Student: The target is a winged helix-turn-helix transcriptional regulator from Bacteroidales, with this sequence: MKQNEKMVELDIDTLGHYLDRALNVLIKRLNSVFKERGIDLQHAQFIILKVLYCRDGLSQRELAFQLGKDPAAVCRAVKYLENKGYVEQRPVNGTTNHVFLTERAKEIRPDIDGIADEITSLGLNGLDDEQIKNGIIFLTHIYHSAKP

The starting antibody Fv is: VH: DVQLQESGPSLVKPSQTLSLTCSVTGDPESVVGWSWIRKFPGNRLEYMGYVWTDGTAFYNPSLKSRISITRDTSKNQYYLDLNSVTTEDTATYYCANRTLAYWGQGTLVTVSA VL: DIVLTQSPATLSVTPGNSVSLSCRASQSVGDSLHWYQQKSHESPRLLIKYASSLESGIPSRFSGSGSGTDFTLSINSVETEDFGMYFCQQSKRRPYTFGGGTKLEIK

Here is the predicted structure of the unmutated complex.
């Protein structure tokens, strides 16, 4: 009799594992929906645009700080956005280049925000407002306590 | 830029289905979703729902059992079907892009016996 | 649903004067609050997106401010073409909703 293949049951009981799995499924859905709707962005570029919508004209170093991201990853995402016409870089006071939204980025904002909200609503389905509020408080506490 | 135009009947009898078409011209490739909005007598606006280019739709829960929003991307046309209408569905109906930046001129639909 | 309450319901103003229109949300909408103008027999026209961002082609006498639950549309030096209905609209949470409107009319 041939032996059936069995999946190894993983009993990983760490907070980092739960956070990583939750984030990765949301990212995967976001990228898939962007592709299906003909939007030439992925999560890596989307999060940069989200910061710039709050405060335009940040340097790549400021973007990396705000996102908690490696500078090289930010550099690649900014280059992609620039090549696609979503941002442009200009020197400020004749020194470091800062990243500015183009009209294309401003025009697409409602749709990419709408997609992100749709996906987070899917992930939050079945939770009430207090559960969601407490979840955000929980994640915010982790960020402040664990950052260098 | 995008131009939107509503078409369909101006008079519908109670209990029938209200069917409207939105025809899109200009640069329709720059729009990834479309909405229907209505304005009641007395200037109250209601967001009815939207459809994305991939056919995924959202409907206002107040209309969920009665509303369908669909699209035919080969014709650049988007459709509203509202079932089982009553006189309270009398309104001016607008199509718009999903972000409500581009609007059609609106079409008045009266529901009357 | 998020309820948007606009005040005043009607605002009478002499051209040349400045006005402020209020929109209050029943819960926070962040900056996802937009302003529209609608004149008689016309479609709504987007004026301000995301609380304070002026739409292309809209005169600079229009401005928006606020975040969370309290928002204001300001018109500096009202012109005769500005009379009509003004609506706020939120896009934070589905279903998206509109305020009841403020009618701006000549005094």
């Amino acid at each position: 009799m041939k032996q059936n293949e069995k999946m190894v049951e993983l009993d990983i009981d760490t907070l980092g594992h739960y956070l990583d799995r939750a984030l990765n499924v949301l990212i995967k859905r976001l990228n898939s929906v962007f592709k299906e709707r003909g939007i030439d962005l992925q999560h890596a570029q989307f999060i940069i645009l989200k910061v710039l919508y709050c405060r335009d004209g940040l340097s790549q170093r400021e973007l990396a700080f705000q996102l908690g991201k490696d500078p090289a990853a930010v550099c690649r995402a900014v280059k992609y956005l620039e090549n696609k016409g979503y941002v442009e870089q200009r020197p400020v006071n004749g020194t470091t280049n800062h990243v500015f939204l183009t009209e294309r980025a401003k025009e697409i904002r409602p749709d990419i925000d709408g997609i992100a909200d749709e996906i987070t609503s899917l992930g939050l389905n079945g939770l009430d407002d207090e559960q969601i509020k407490n979840g955000i408080i929980f994640l915010t506490h982790i960020y402040h306590s664990a950052k260098p | 830029d995008v131009q939107l135009q509503e078409s369909g009947p101006s008079l519908v009898k109670p209990s029938q289905t209200l069917s409207l078409t939105c025809s899109v011209t200009g640069d329709p490739e720059s729009v990834v979703g479309w909405s229907w909005i209505r304005k009641f007598p007395g200037n109250r606006l209601e967001y009815m729902g939207y459809v994305w280019t991939d056919g995924t739709a959202f409907y206002n829960p107040s209309l969920k059992s009665r509303i369908s929003i669909t699209r035919d991307t080969s014709k650049n046309q988007y459709y509203l079907d509202l079932n089982s209408v009553t006189t309270e569905d009398t309104a001016t109906y607008y199509c718009a892009n999903r972000t409500l930046a581009y609007w059609g001129q609106g079409t008045l639909v009266t529901v009357s016996a | 649903d998020i309820v948007l309450t606009q005040s005043p319901a009607t605002l009478s103003v002499t051209p040349g004067n400045s006005v402020s229109l209020s929109c209050r949300a029943s819960q926070s909408v962040g900056d996802s609050l937009h302003w529209y103008q609608q004149k008689s027999h016309e479609s709504p026209r987007l004026l301000i997106k995301y609380a304070s961002s002026l739409e292309s082609g809209i005169p600079s006498r229009f401005s928006g401010s606020g975040s969370g639950t309290d928002f204001t549309l300001s018109i500096n030096s009202v012109e005769t073409e500005d009379f009509g209905m003004y609506f706020c609209q939120q896009s934070k949470r589905r279903p998206y909703t509109f305020g009841g409107g403020t009618k701006l009319e000549i005094k």

Where do they meet?

Tutor: At a largely helical site, where target charges such as R37, R109, D111 and E118 lie alongside P110, G114 and I115. Heavy-chain V32, W52, D54, R98 and T99 make contact, as do light-chain D31, Y50 and R93, numbered sequentially along each chain. Every structure and effect on binding here is a computed prediction, not a measurement.

Student: What does heavy-chain D54S do in the first round?

Tutor: Predicted affinity decreases sharply against the starting design, our reference. The CDR-H2 aspartate lies against target R37 and forms a salt bridge with it, despite the like charge of target E36 nearby. Serine cannot pair charges, and the variant has no reliable placement.

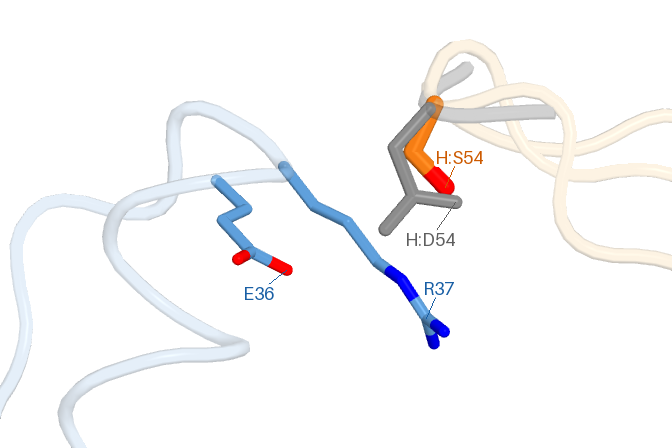
Heavy-chain D54S overlaid on the earlier pose, with the old side chain gray, the new one orange, and target E36 and R37 blue. Dashes in these pictures mark polar contacts in a single prediction; the text counts only contacts that most of the models share.

Student: And heavy-chain D54E?

Tutor: Predicted affinity is far lower. Glutamate keeps the charge, yet the docking becomes uncertain. Its extra length may misalign the carboxylate with target R37 or push it toward target E36.

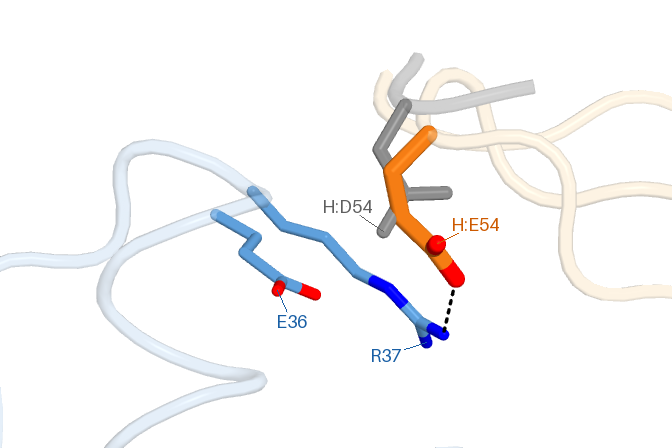
Heavy-chain D54E beside target E36 and R37.

Student: What about heavy-chain R98N, in CDR-H3?

Tutor: It is a much poorer predicted binder. Arginine forms a hydrogen bond to the backbone of target P110 and a salt bridge with target D111. Asparagine is neutral and probably too short to substitute, and no dependable pose emerges.

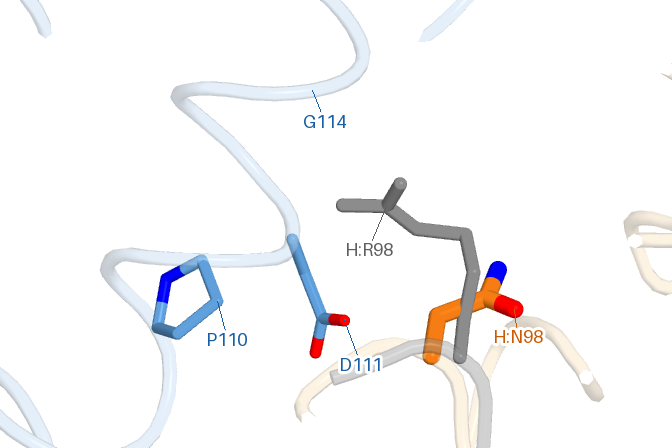
Heavy-chain R98N with target P110, D111 and G114.

Student: How does heavy-chain D54G fare?

Tutor: Predicted affinity decreases steeply, and the complex is poorly defined. Glycine leaves no side chain to meet target R37, and may also loosen the loop.

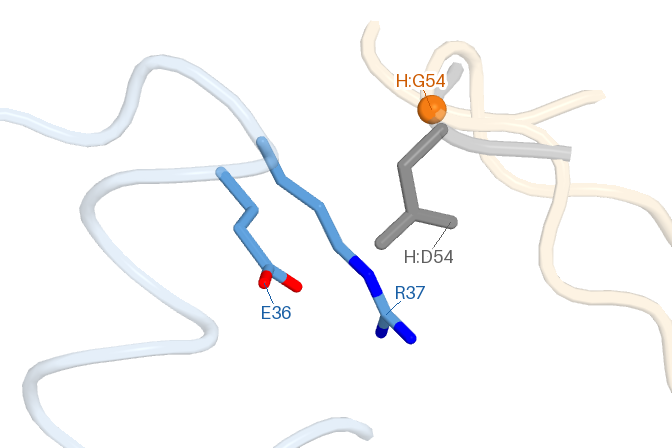
Heavy-chain D54G overlaid on the earlier pose, near target E36 and R37.

Student: What happens with heavy-chain W52D, in CDR-H2?

Tutor: Predicted affinity is much lower. Tryptophan rests against target R37, D111, G114 and I115 and hydrogen-bonds to target E118. The variant cannot be placed with confidence, plausibly because a broad ring gives way to a small acid among acidic neighbours.

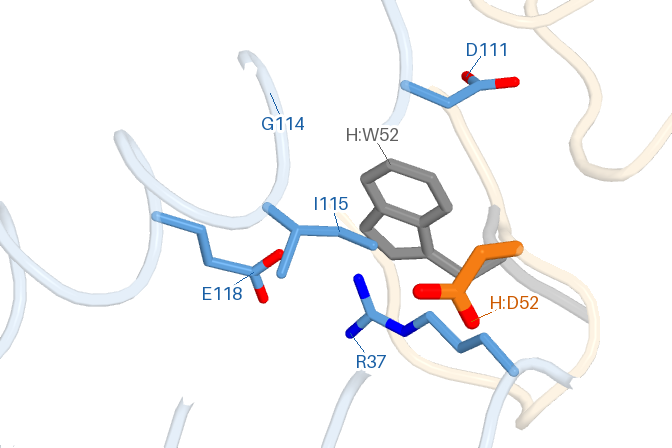
Heavy-chain W52D overlaid on the earlier pose, with target R37, D111, G114, I115 and E118.

Student: And light-chain Y50D, in CDR-L2?

Tutor: This is a far poorer predicted binder. Tyrosine covers target R109 and P110, whereas the aspartate variant has no settled pose. A negative charge near the arginine apparently cannot replace the ring.

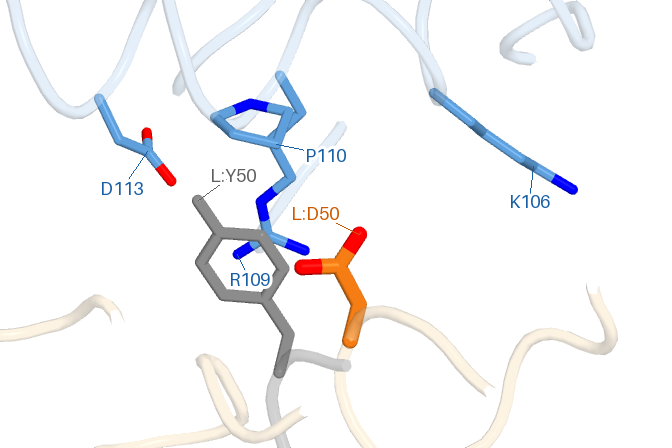
Light-chain Y50D with target K106, R109, P110 and D113.

Student: What does light-chain Y50Q give?

Tutor: Predicted affinity decreases. Glutamine still lies against target R109 but loses target P110. Heavy-chain V32 picks up target I39, which seems insufficient to offset losing the ring against the proline.

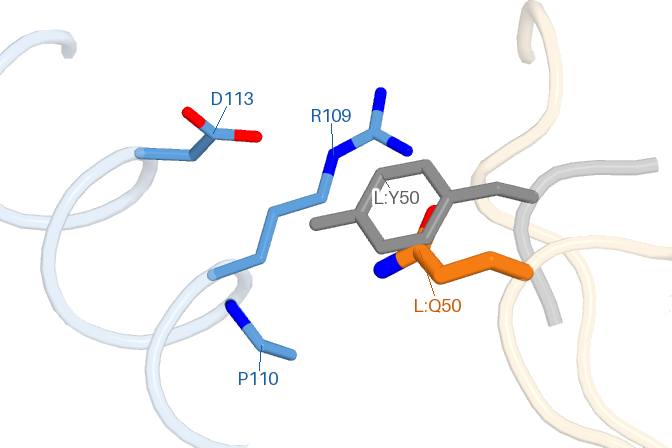
Light-chain Y50Q with target R109, P110 and D113.

Student: And light-chain Y50W?

Tutor: Predicted affinity is far lower, with no trustworthy pose. An aromatic ring alone is not enough: tryptophan may be too bulky for the space tyrosine fills against target R109 and P110.

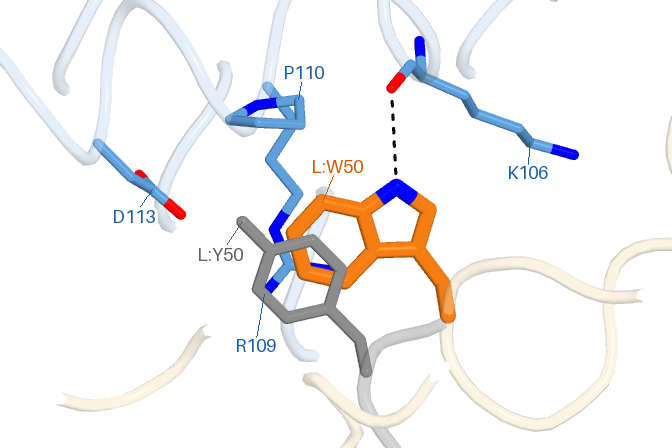
Light-chain Y50W with target K106, R109, P110 and D113.

Student: What about heavy-chain V31I, in CDR-H1?

Tutor: Predicted affinity increases, and this becomes the reference. Neither side chain touches the target consistently, but neighbouring heavy-chain V32 now meets target I39. The larger residue may adjust how the loop sits, an indirect effect that the contacts cannot establish.

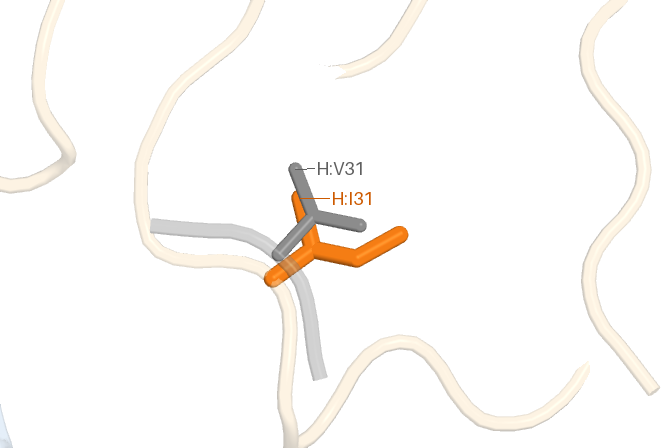
Heavy-chain V31I, with no target residue close enough to be drawn.

Student: How does heavy-chain D54S do on this reference?

Tutor: Predicted affinity again decreases sharply, and the placement is unreliable. The change in CDR-H1 apparently cannot make up for removing the charge that pairs with target R37.

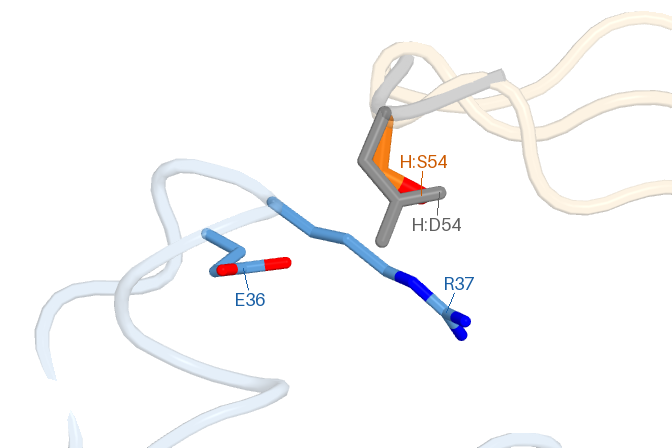
Heavy-chain D54S overlaid on the earlier pose, beside target E36 and R37.

Student: And heavy-chain R98N on the same background?

Tutor: It remains a much poorer predicted binder, without a clear docking. As before, asparagine probably cannot reproduce arginine's links to target D111 and the target P110 backbone.

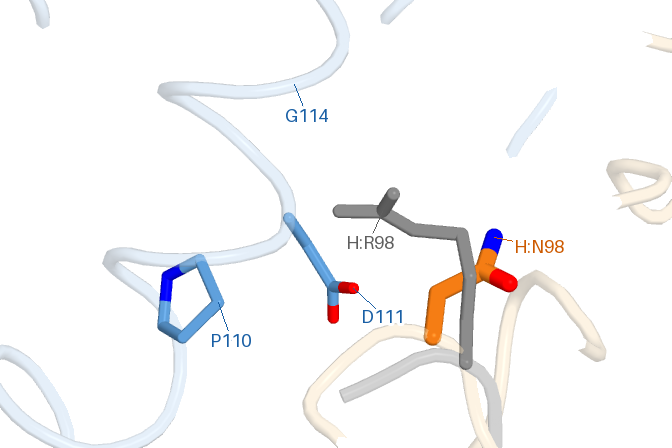
Heavy-chain R98N near target P110, D111 and G114.

Student: What comes of heavy-chain V32L, in CDR-H1?

Tutor: Predicted affinity is higher, so the mutation joins the reference. Leucine touches target I39 and D111, just as valine does, while light-chain R94 gains a salt bridge to target D117. The longer hydrophobic side chain may fill its space better and subtly reseat the Fv.

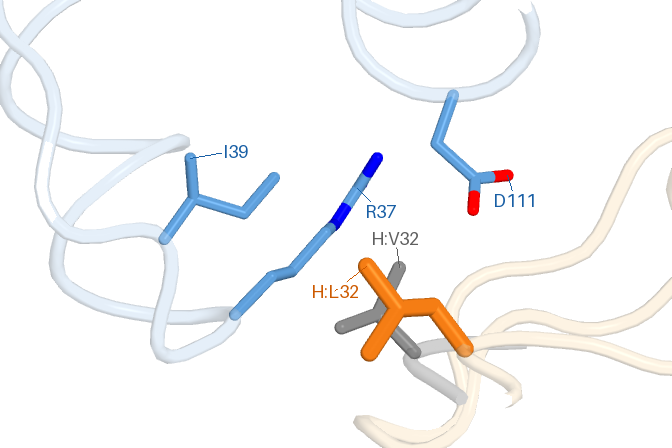
Heavy-chain V32L with target R37, I39 and D111.

Student: With that leucine in place, what does heavy-chain D54S do?

Tutor: Predicted affinity is far lower. This time the contacts can be read: serine only grazes target R37, and the salt bridge is gone. That supports the inference that this charge pair is an anchor.

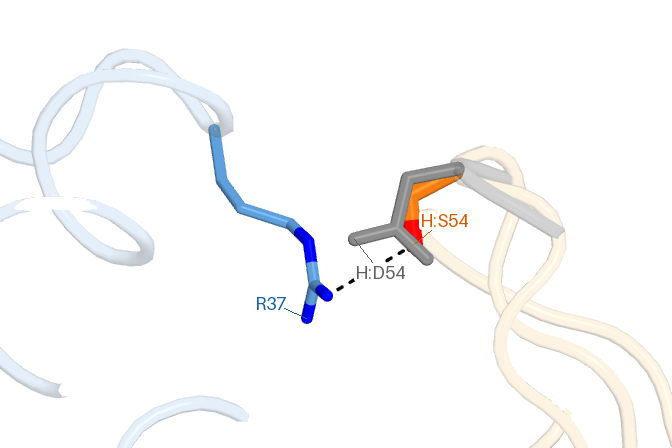
Heavy-chain D54S beside target R37, with the old binder overlaid on the new pose.

Student: What about a round combining heavy-chain E29K and T99H?

Tutor: The pair makes a better predicted binder, and both enter the reference. In CDR-H1, neither glutamate nor lysine at position 29 has a steady target contact. In CDR-H3, histidine lies against target P110, as threonine does. Elsewhere, heavy-chain Y50 gains contact with target E118, and heavy-chain R98 loses its salt bridge to target D111. The histidine ring may suit the proline, and lysine may suit the site's acidic residues, but neither mutation can be credited alone.

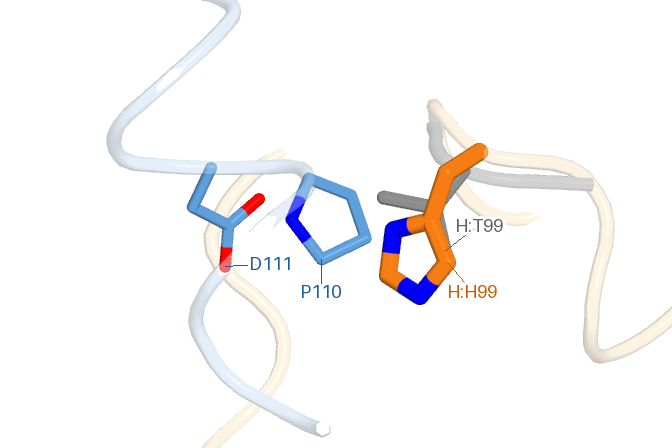
Heavy-chain T99H with target P110 and D111.

Student: How does light-chain D31N, in CDR-L1, compare?

Tutor: Predicted affinity decreases. The salt bridge to target R109 becomes a hydrogen bond. Since asparagine is nearly the same size as aspartate, the missing charge is the likely cause.

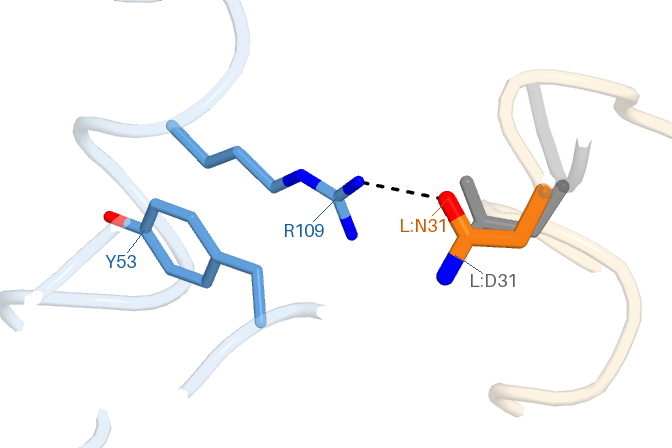
Light-chain D31N with target Y53 and R109.

Student: And light-chain Y50S?

Tutor: It is a poorer predicted binder. Serine hydrogen-bonds to target R109 but gives up tyrosine's packing against target R109 and P110. That broad contact seems to be worth more than the new bond.

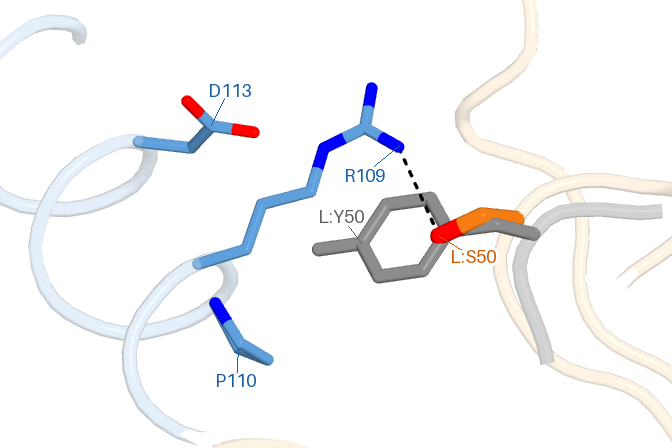
Light-chain Y50S with target R109, P110 and D113.

Student: What does heavy-chain R98E do?

Tutor: Predicted affinity decreases greatly, and the pose is uncertain. In the reference, arginine still hydrogen-bonds to the backbone of target P110. Glutamate cannot donate that bond, and target D111 probably repels it.

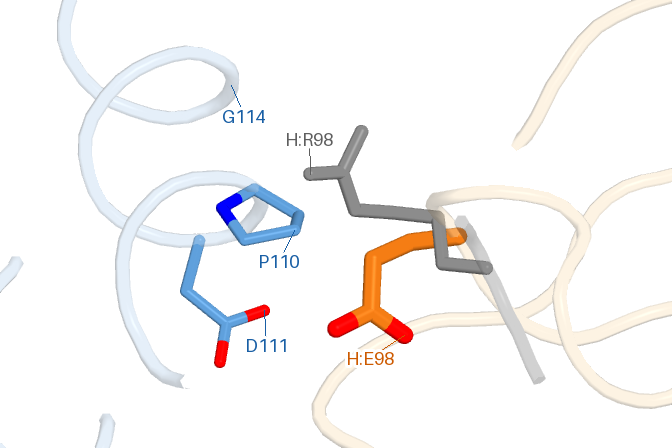
Heavy-chain R98E with target P110, D111 and G114.

Student: Which design is best overall?

Tutor: The one carrying heavy-chain E29K, V31I, V32L and T99H, with the light chain unchanged. Its predicted affinity is far higher than the starting design's, and its interface is modelled with confidence.

Its sequence is: VH: DVQLQESGPSLVKPSQTLSLTCSVTGDPKSILGWSWIRKFPGNRLEYMGYVWTDGTAFYNPSLKSRISITRDTSKNQYYLDLNSVTTEDTATYYCANRHLAYWGQGTLVTVSA VL: DIVLTQSPATLSVTPGNSVSLSCRASQSVGDSLHWYQQKSHESPRLLIKYASSLESGIPSRFSGSGSGTDFTLSINSVETEDFGMYFCQQSKRRPYTFGGGTKLEIK

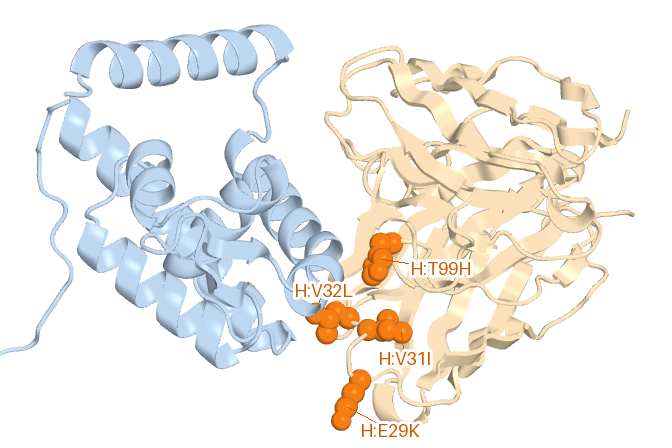
The whole final complex, with the target pale blue, the binder pale orange and the side chains that differ from the start as orange spheres.

Student: So what does this target want from a binder?

Tutor: The predictions favor aspartates facing its arginines: heavy-chain D54 for target R37, and light-chain D31 for target R109. They favor the broad ring of heavy-chain W52 across target R37, D111, I115 and E118, and light-chain Y50 over target R109 and P110. Heavy-chain R98 supplies a long, positive hydrogen-bond donor for that proline's backbone.

Around this core, they favor slightly larger hydrophobic residues in CDR-H1: heavy-chain L32 against target I39 and D111, and heavy-chain I31, which seems to act indirectly. Heavy-chain K29 and H99 are supported only as a pair. Heavy-chain Y50 meets target E118, and light-chain R94 meets target D117, E118 and S121, though no mutation tests either position.

The changes to avoid are neutralizing either aspartate, lengthening heavy-chain D54, shortening heavy-chain R98 to a neutral or acidic residue, and trading heavy-chain W52 for a small acid. At light-chain Y50, both smaller polar residues and the larger tryptophan lower predicted affinity. Keeping a charge or a ring appears to be insufficient unless the size fits too.